# Substitutions in a nanobody directed at a bacterial flavin reductase-like protein

The target is a bacterial flavin reductase-like domain-containing protein, and the sequence used here may cover only one domain of it. The binder is a nanobody of 114 residues, numbered sequentially along its chain and not by an antibody scheme.

Target sequence: MQRKGNYSEAILTKYPEQVVIAMAKDASGKPNPITLGWTMITSGTPPMMAISVGRTRHSLEAIRGAGEFVIAFPSEDMADEALFYGTKSGRDMDKLKEFGAETVPAEKIDCVLLANAVANFECVLRAELTTGDHVIFAGEIVASHVNAQGKRRLYTLGSGYKMGGVSAKDE

Starting nanobody: QVQLVESGGGLVQAEGSLRLSCLVSGDDIDDSTVGWYRQAPGKQREFVARILPGGRLYYADSVRGRFTISKDNSKKTLYLQMGSLQPEDTAVYYCRLLHRESYWGQGTQVTVSS

Predicted complex (target, then binder):
Amino acid sequence: MQRKGNYSEAILTKYPEQVVIAMAKDASGKPNPITLGWTMITSGTPPMMAISVGRTRHSLEAIRGAGEFVIAFPSEDMADEALFYGTKSGRDMDKLKEFGAETVPAEKIDCVLLANAVANFECVLRAELTTGDHVIFAGEIVASHVNAQGKRRLYTLGSGYKMGGVSAKDE
Amino acid sequence: QVQLVESGGGLVQAEGSLRLSCLVSGDDIDDSTVGWYRQAPGKQREFVARILPGGRLYYADSVRGRFTISKDNSKKTLYLQMGSLQPEDTAVYYCRLLHRESYWGQGTQVTVSS
């Protein structure tokens, strides 16, 4: 049975929610990470993925200027790192250096990969769509990387940036 | 093989105009992101303008309102119309095709005299 609720009540049922870290070099050449929950696979052939970025974020200008970006799936042990990238501005700091992130150069695009992530996807910007206070950026995945250690993915488990892993109801 | 050949560079006086062309061979440009970059002596290569596959245009702030990027898919040619040129626009201009691989032209020199 359904009852009437408001948006803010209903949307809280979305958890657990995906977490990604998007990275693009800004105008100074500095890789700028931002943690996002709003992402989706948008194509299988060619493989494409989208992210939704707030219109006032430094990262929006970095993605538009660079035209290429990395989407990383953070591992469950990267909760503090993901929180840092999601709550600090890259406008006045190098967030990767400030956190002490372990990075490697990307293969095909001018960006970096997060070495501890579960996966990294190198994307070329193909389209964007303004949706209210956000812009959706759709990127074609031109290279993919998977952590050799078999790490499990980080999720947002509840409001207030409660982050962690999830387990299947498996027996 | 994919090749990009720029043309149309040269010497022009300040406030003048110039049109650059980039002929792409060995691939289509319909589904690719294409753009122009430039590099002045002693400086890093910088973004100038870009077209996404759906036709959306991007410009660096330094050229917005003065430069126009366009393409002709049937001729496989990318263009940069440069107006109100200033000495600071002096650079080697490169076209770029961002397909699954990234391809660059050899560059064409633009020199703006005062």

The site on the target spans a helix end at R64 to A66, the adjoining G67 and E68, strand segments V124 to E128 and E140 to V142, and the loop residue K108. It mixes charged side chains with accessible backbone and a few nonpolar groups, and the starting nanobody meets it with all three CDR loops. All structures and outcomes described here are computed, not measured. Each round modifies the best design so far, called the reference, and is compared with it.

## Round 1: L52F and R96H

Following L52F and R96H, the complex shows greatly impaired predicted binding. In the reference, L52 of CDR2 rests against target L125, R126 and A127, while R96 of CDR3 forms a salt bridge with target E68. The variant cannot be placed on the target with confidence, so its contacts are unknown. Histidine is shorter than arginine and mostly neutral, which could cost the salt bridge, but this round does not separate the two substitutions. Neither is kept.

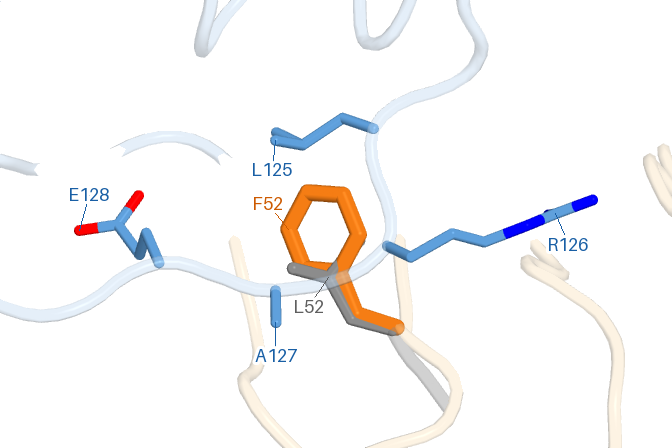
L52F overlaid on the reference pose, with the old side chain in gray, the new one in orange, and target L125, R126, A127 and E128 in blue. Throughout, dashed lines are the polar contacts of just the one model drawn; some don't hold up in repeat predictions, and the text doesn't count them.

## Round 2: S32Y and H99N

With S32Y and H99N, predicted binding goes down sharply. S32 of CDR1 only grazes target R126, and H99 of CDR3 lightly touches target V124, R126 and V142. Such marginal contacts do not explain why the variant lacks a reliable pose. The starting design remains the reference.

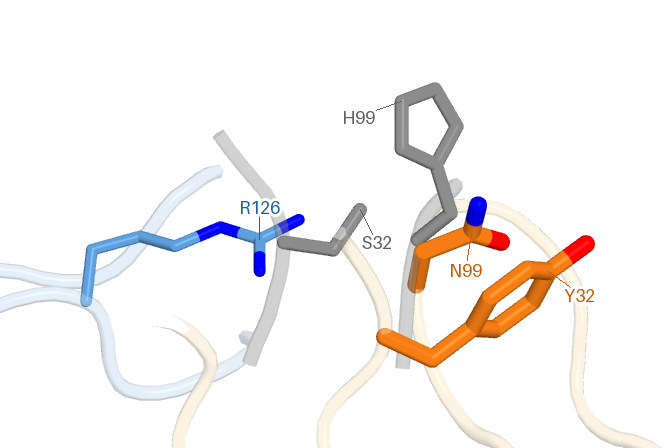
S32Y and H99N, shown with target R126.

## Round 3: L52F and R100W

The pairing of L52F with R100W is likely a major setback for modelled binding. R100 of CDR3 forms a salt bridge with target E140 and a hydrogen bond to the backbone of target I141. Tryptophan cannot supply that charge, though the enlarged residue at binder position 52 could also contribute. No dependable complex emerges, and the pair is discarded.

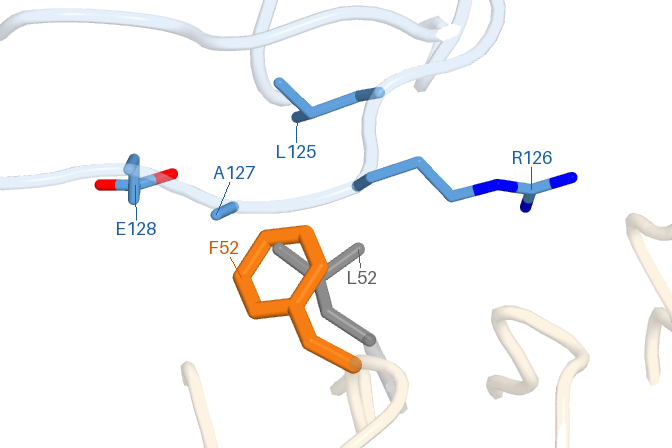
L52F beside target L125, R126, A127 and E128.

## Round 4: L52F and R56M

The expectation is that L52F with R56M strengthens binding. F52 retains the packing of leucine and extends it to target E128. R56, also in CDR2, has a salt bridge with target E128 but lies near the like charge of target R64; M56 gives up both and only brushes target E128.

The surrounding interface adjusts. Framework Y37 gains a hydrogen bond to the backbone of target G65, framework Q44 meets target S28, and binder Y58 bonds to target R64 while leaving target L125. Binder R50 loses its bonds to the backbone of target G65 and A66. Broader packing and relief of repulsion are both plausible causes, and neither is isolated. Both substitutions enter the reference.

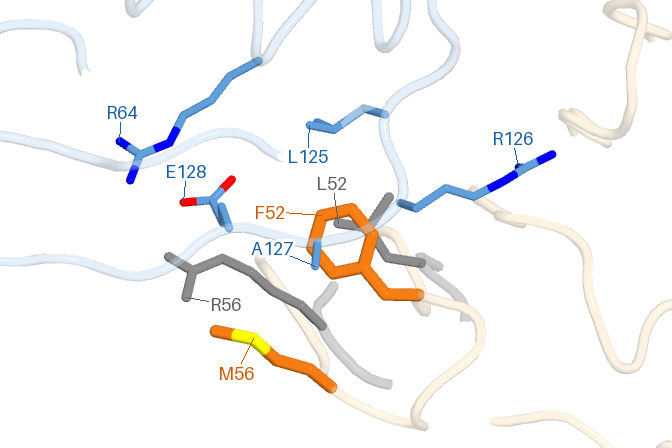
L52F and R56M with target R64 and L125 to E128.

## Round 5: R100W

Within the binder, R100W decreases predicted affinity for the target. In the current reference, R100 pairs with target E140, lies against target V142 and hydrogen bonds to that residue's backbone. W100 preserves only the packing. This single substitution suggests that a large aromatic surface cannot compensate for the polar interactions of arginine, and R100 is retained.

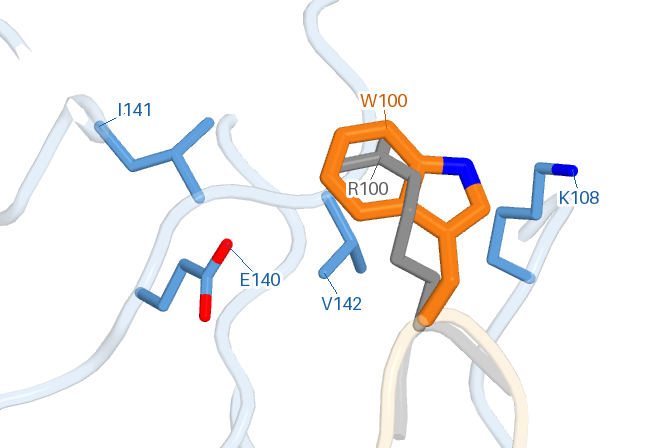
R100W with target K108, E140, I141 and V142.

## Round 6: R96Y and L98F

Following R96Y and L98F, the modelled complex shows severely impaired binding. Binder R96 engages both the charge of target E68 and the backbone of target A66. L98, also in CDR3, sits against target G67 and V124, and makes a backbone hydrogen bond to target R126. The variant has no trustworthy pose. Two aromatic rings may crowd this region while removing a useful charge, and neither is adopted.

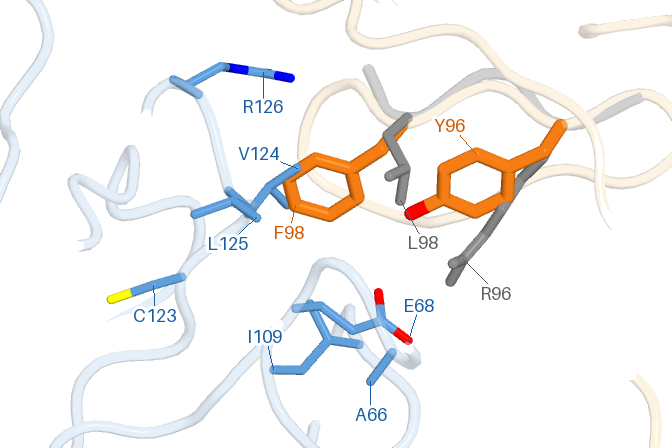
R96Y and L98F overlaid on the reference pose, with target residues including A66, E68, V124 and R126.

## Round 7: L98G

L98G is predicted to be a large setback, and the nanobody no longer adopts a well-defined position on the target. Glycine could in principle keep the backbone bond to target R126, but it has no side chain to set against target G67 and V124. Lost packing, a more flexible CDR3, or both may be responsible. The reference is unchanged.

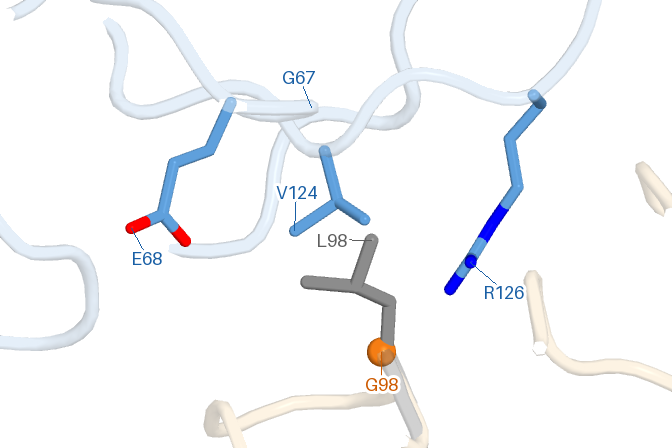
L98G overlaid on the reference pose, with target G67, E68, V124 and R126.

## Round 8: T33D and F52R

Together, T33D and F52R are likely a serious loss for predicted binding. T33 of CDR1 hydrogen bonds to target R126 and the backbone of target L125, while binder F52 covers the target strand from L125 to E128. The new contacts cannot be assigned reliably. Arginine might be repelled by target R126, and aspartate lacks the hydroxyl donor of threonine, so either could be at fault. Both are set aside.

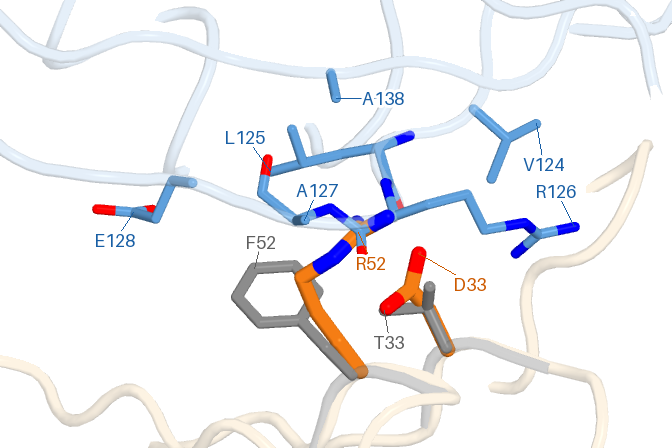
T33D and F52R overlaid on the reference pose, with target V124 to E128 and A138.

## Round 9: D31I and S32D

D31I with S32D is expected to leave binding about unchanged. Both original CDR1 residues make only glancing contact with target R126. I31 has no persistent target contact, whereas D32 packs against target R126 and forms a salt bridge with it. The added bridge brings no clear net benefit, perhaps because the pair mainly moves an existing negative charge one position along the loop. The substitutions are not carried forward.

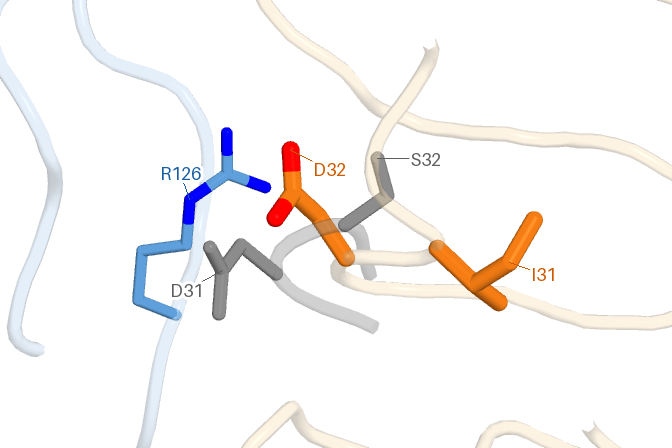
D31I and S32D with target R126.

## Round 10: R50L and R100M

Within the binder, R50L and R100M greatly decrease computed affinity. R50 of CDR2 hydrogen bonds to the backbone of target R64, and binder R100 holds target E140 and V142. Nonpolar replacements would presumably remove polar anchors at two separate parts of the site, which is consistent with the uncertain placement of the variant. Their individual costs are unknown, and both arginines stay.

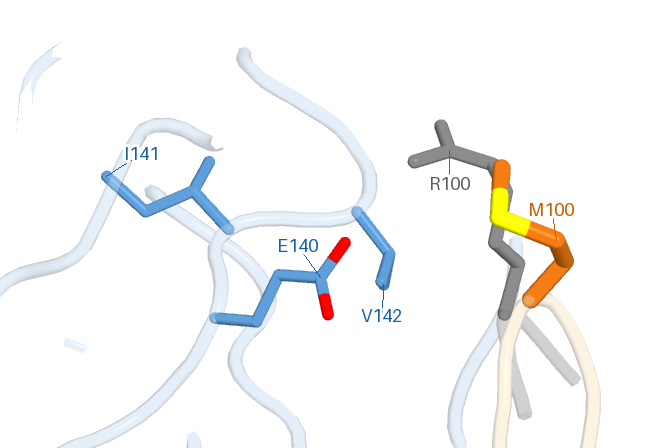
R100M overlaid on the reference pose, with target E140, I141 and V142.

## Round 11: F52G and L98I

Following F52G and L98I, predicted binding is heavily impaired, and no convincing pose is found. Glycine removes the ring that covers target L125 to E128. Isoleucine keeps the size of leucine but branches closer to the backbone, which may alter the fit against target G67 and V124. The first is the more drastic chemical change, but neither is tested alone, and neither is kept.

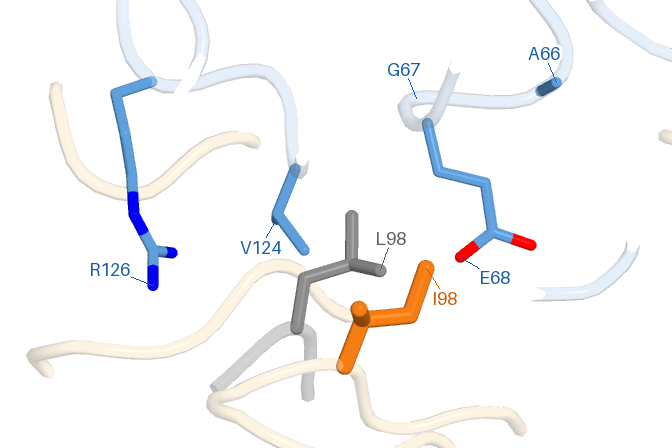
L98I with target A66, G67, E68, V124 and R126.

## Round 12: L98Q

With L98Q, predicted binding goes up. Q98 preserves the packing against target V124 and the backbone hydrogen bond to target R126. Where leucine merely rests on target G67, glutamine forms a hydrogen bond to that residue's backbone. The position therefore appears to suit a side chain that both fills space and ends in a polar group. L98Q joins L52F and R56M in the reference.

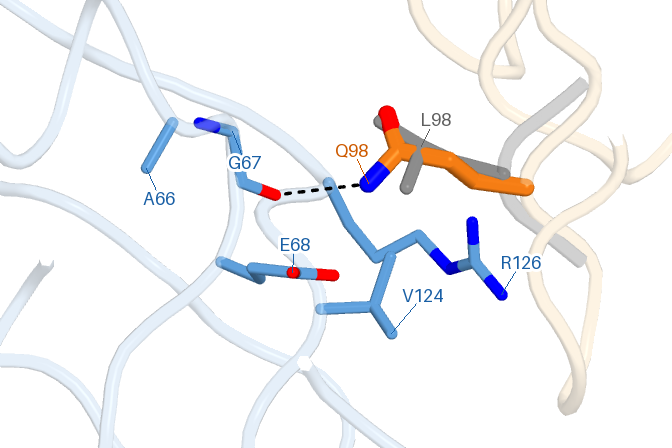
L98Q with target A66, G67, E68, V124 and R126.

## Round 13: F52D

F52D is likely a severe setback for computed binding, with no reliable pose for the variant. Binder F52 lies across target L125 to E128, and aspartate offers far less nonpolar surface. It may also be costly to bury a negative charge near target E128, and the nearby positive charge of target R126 evidently does not compensate. F52 is retained.

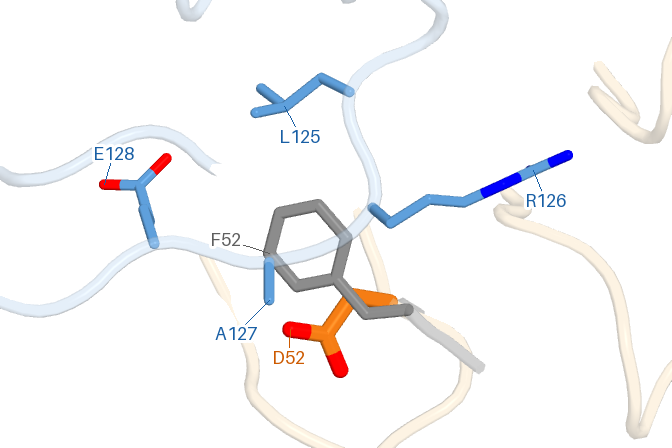
F52D beside target L125, R126, A127 and E128.

## Round 14: F52L and Q98H

The prediction is that F52L with Q98H weakens binding. L52 still contacts target L125 to A127 but falls short of target E128. H98 packs against target E68 and V124 and keeps the backbone bond to target R126, yet loses the bond to target G67.

Elsewhere, binder R50 regains its bonds to the backbone of target G65 and A66, and binder Y58 bonds to target E128. Framework Y37 loses its bond to target G65, and framework Q44 leaves target A27 and S28. This partly reverses the adjustment of round 4, suggesting that binder residue 52 influences how the nanobody sits, although the loss cannot be assigned to it alone. The reference stands.

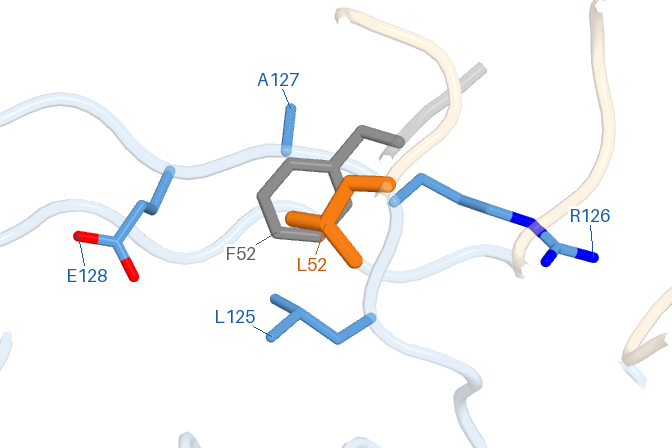
F52L beside target L125, R126, A127 and E128.

## Round 15: Y58D and R100G

Within the binder, Y58D and R100G sharply decrease predicted affinity. Y58 of CDR2 lies against target R64 and hydrogen bonds to it. Aspartate might complement that arginine, but it is short and could be repelled by target E128. Glycine at binder position 100 removes the side chain that pairs with target E140. The complex is too uncertain to check either explanation, and the pair is dropped.

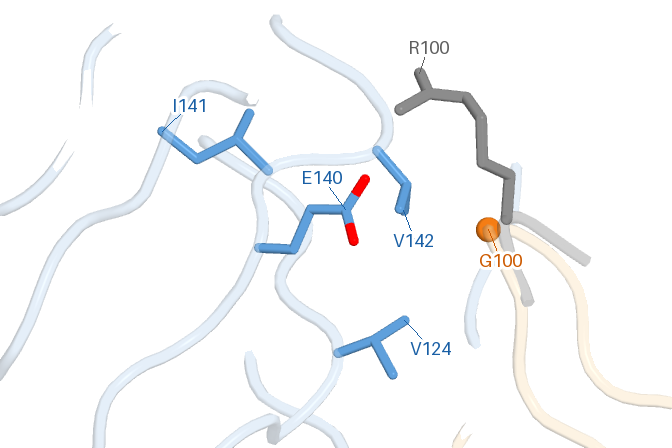
R100G overlaid on the reference pose, with target V124, E140, I141 and V142.

## Round 16: S32R and Y58K

Following S32R and Y58K, the complex shows improved predicted binding. R32, like serine before it, only skims target R126. K58 gives up the hydrogen bond to target R64 but still packs there, and adds packing and a salt bridge with target E128. That bridge plausibly outweighs the closeness of lysine to the positive target R64, although a contribution from R32 cannot be excluded. Both substitutions enter the reference.

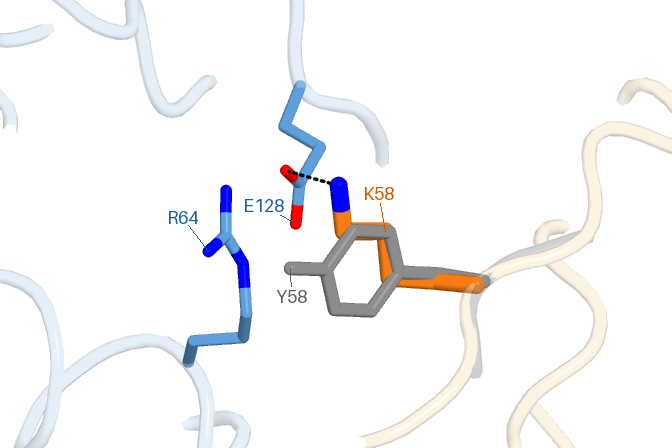
Y58K with target R64 and E128.

## Round 17: T33E and R96N

With T33E and R96N, modelled binding goes down steeply, and the variant cannot be positioned with confidence. Glutamate is longer than threonine and may not reproduce its bonds to target L125 and R126. Asparagine cannot form the salt bridge with target E68 and may not reach the backbone of target A66. Either change could account for the loss, and neither is adopted.

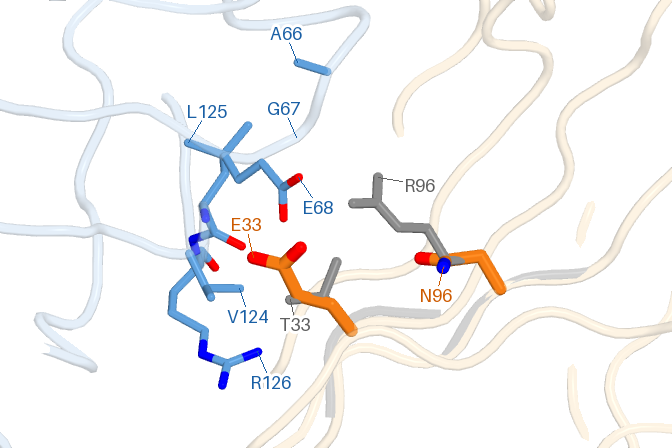
T33E and R96N overlaid on the reference pose, with target A66 to E68 and V124 to R126.

## The final design and the preferences of the target

The best design carries S32R, L52F, R56M, Y58K and L98Q. It is predicted to bind far better than the starting nanobody, through a confidently modelled interface.

Final sequence: QVQLVESGGGLVQAEGSLRLSCLVSGDDIDDRTVGWYRQAPGKQREFVARIFPGGMLKYADSVRGRFTISKDNSKKTLYLQMGSLQPEDTAVYYCRLQHRESYWGQGTQVTVSS

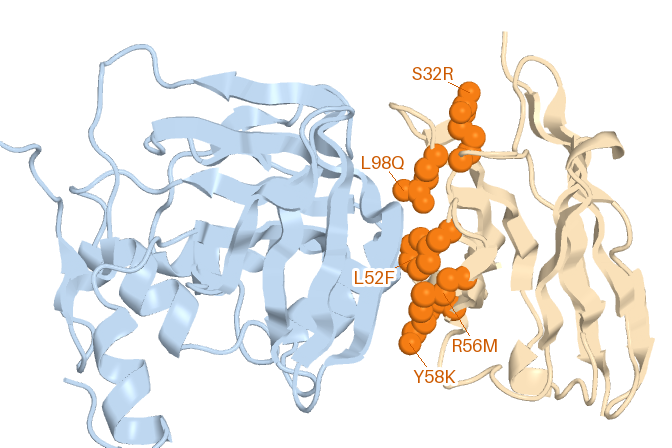
The whole final complex, with the target in pale blue, the binder in pale orange and the side chains that differ from the start as orange spheres.

Along the target strand from V124 to E128, the predictions favor a large nonpolar residue at binder position 52, with phenylalanine present in the best designs. At binder position 98 they favor glutamine, which combines packing with a bond to the backbone of target G67. Further bonds to the target backbone come from binder T33, R50, R96 and R100 and from framework Y37 and Q44.

Around these contacts, the favored design matches charges: binder K58 with target E128, binder R96 with target E68, binder R100 with target E140, and binder E101 with target K108. An extra salt bridge does not guarantee a gain, as the variant carrying D32 illustrates.

The predictions most clearly disfavor aspartate at binder position 52, glycine at 98 and, less severely, tryptophan at 100, each tested alone. Acidic residues at binder position 33 and replacements of binder R50 or R96 also fare poorly, but they appear only alongside other substitutions, so the case for conserving those three residues is suggestive.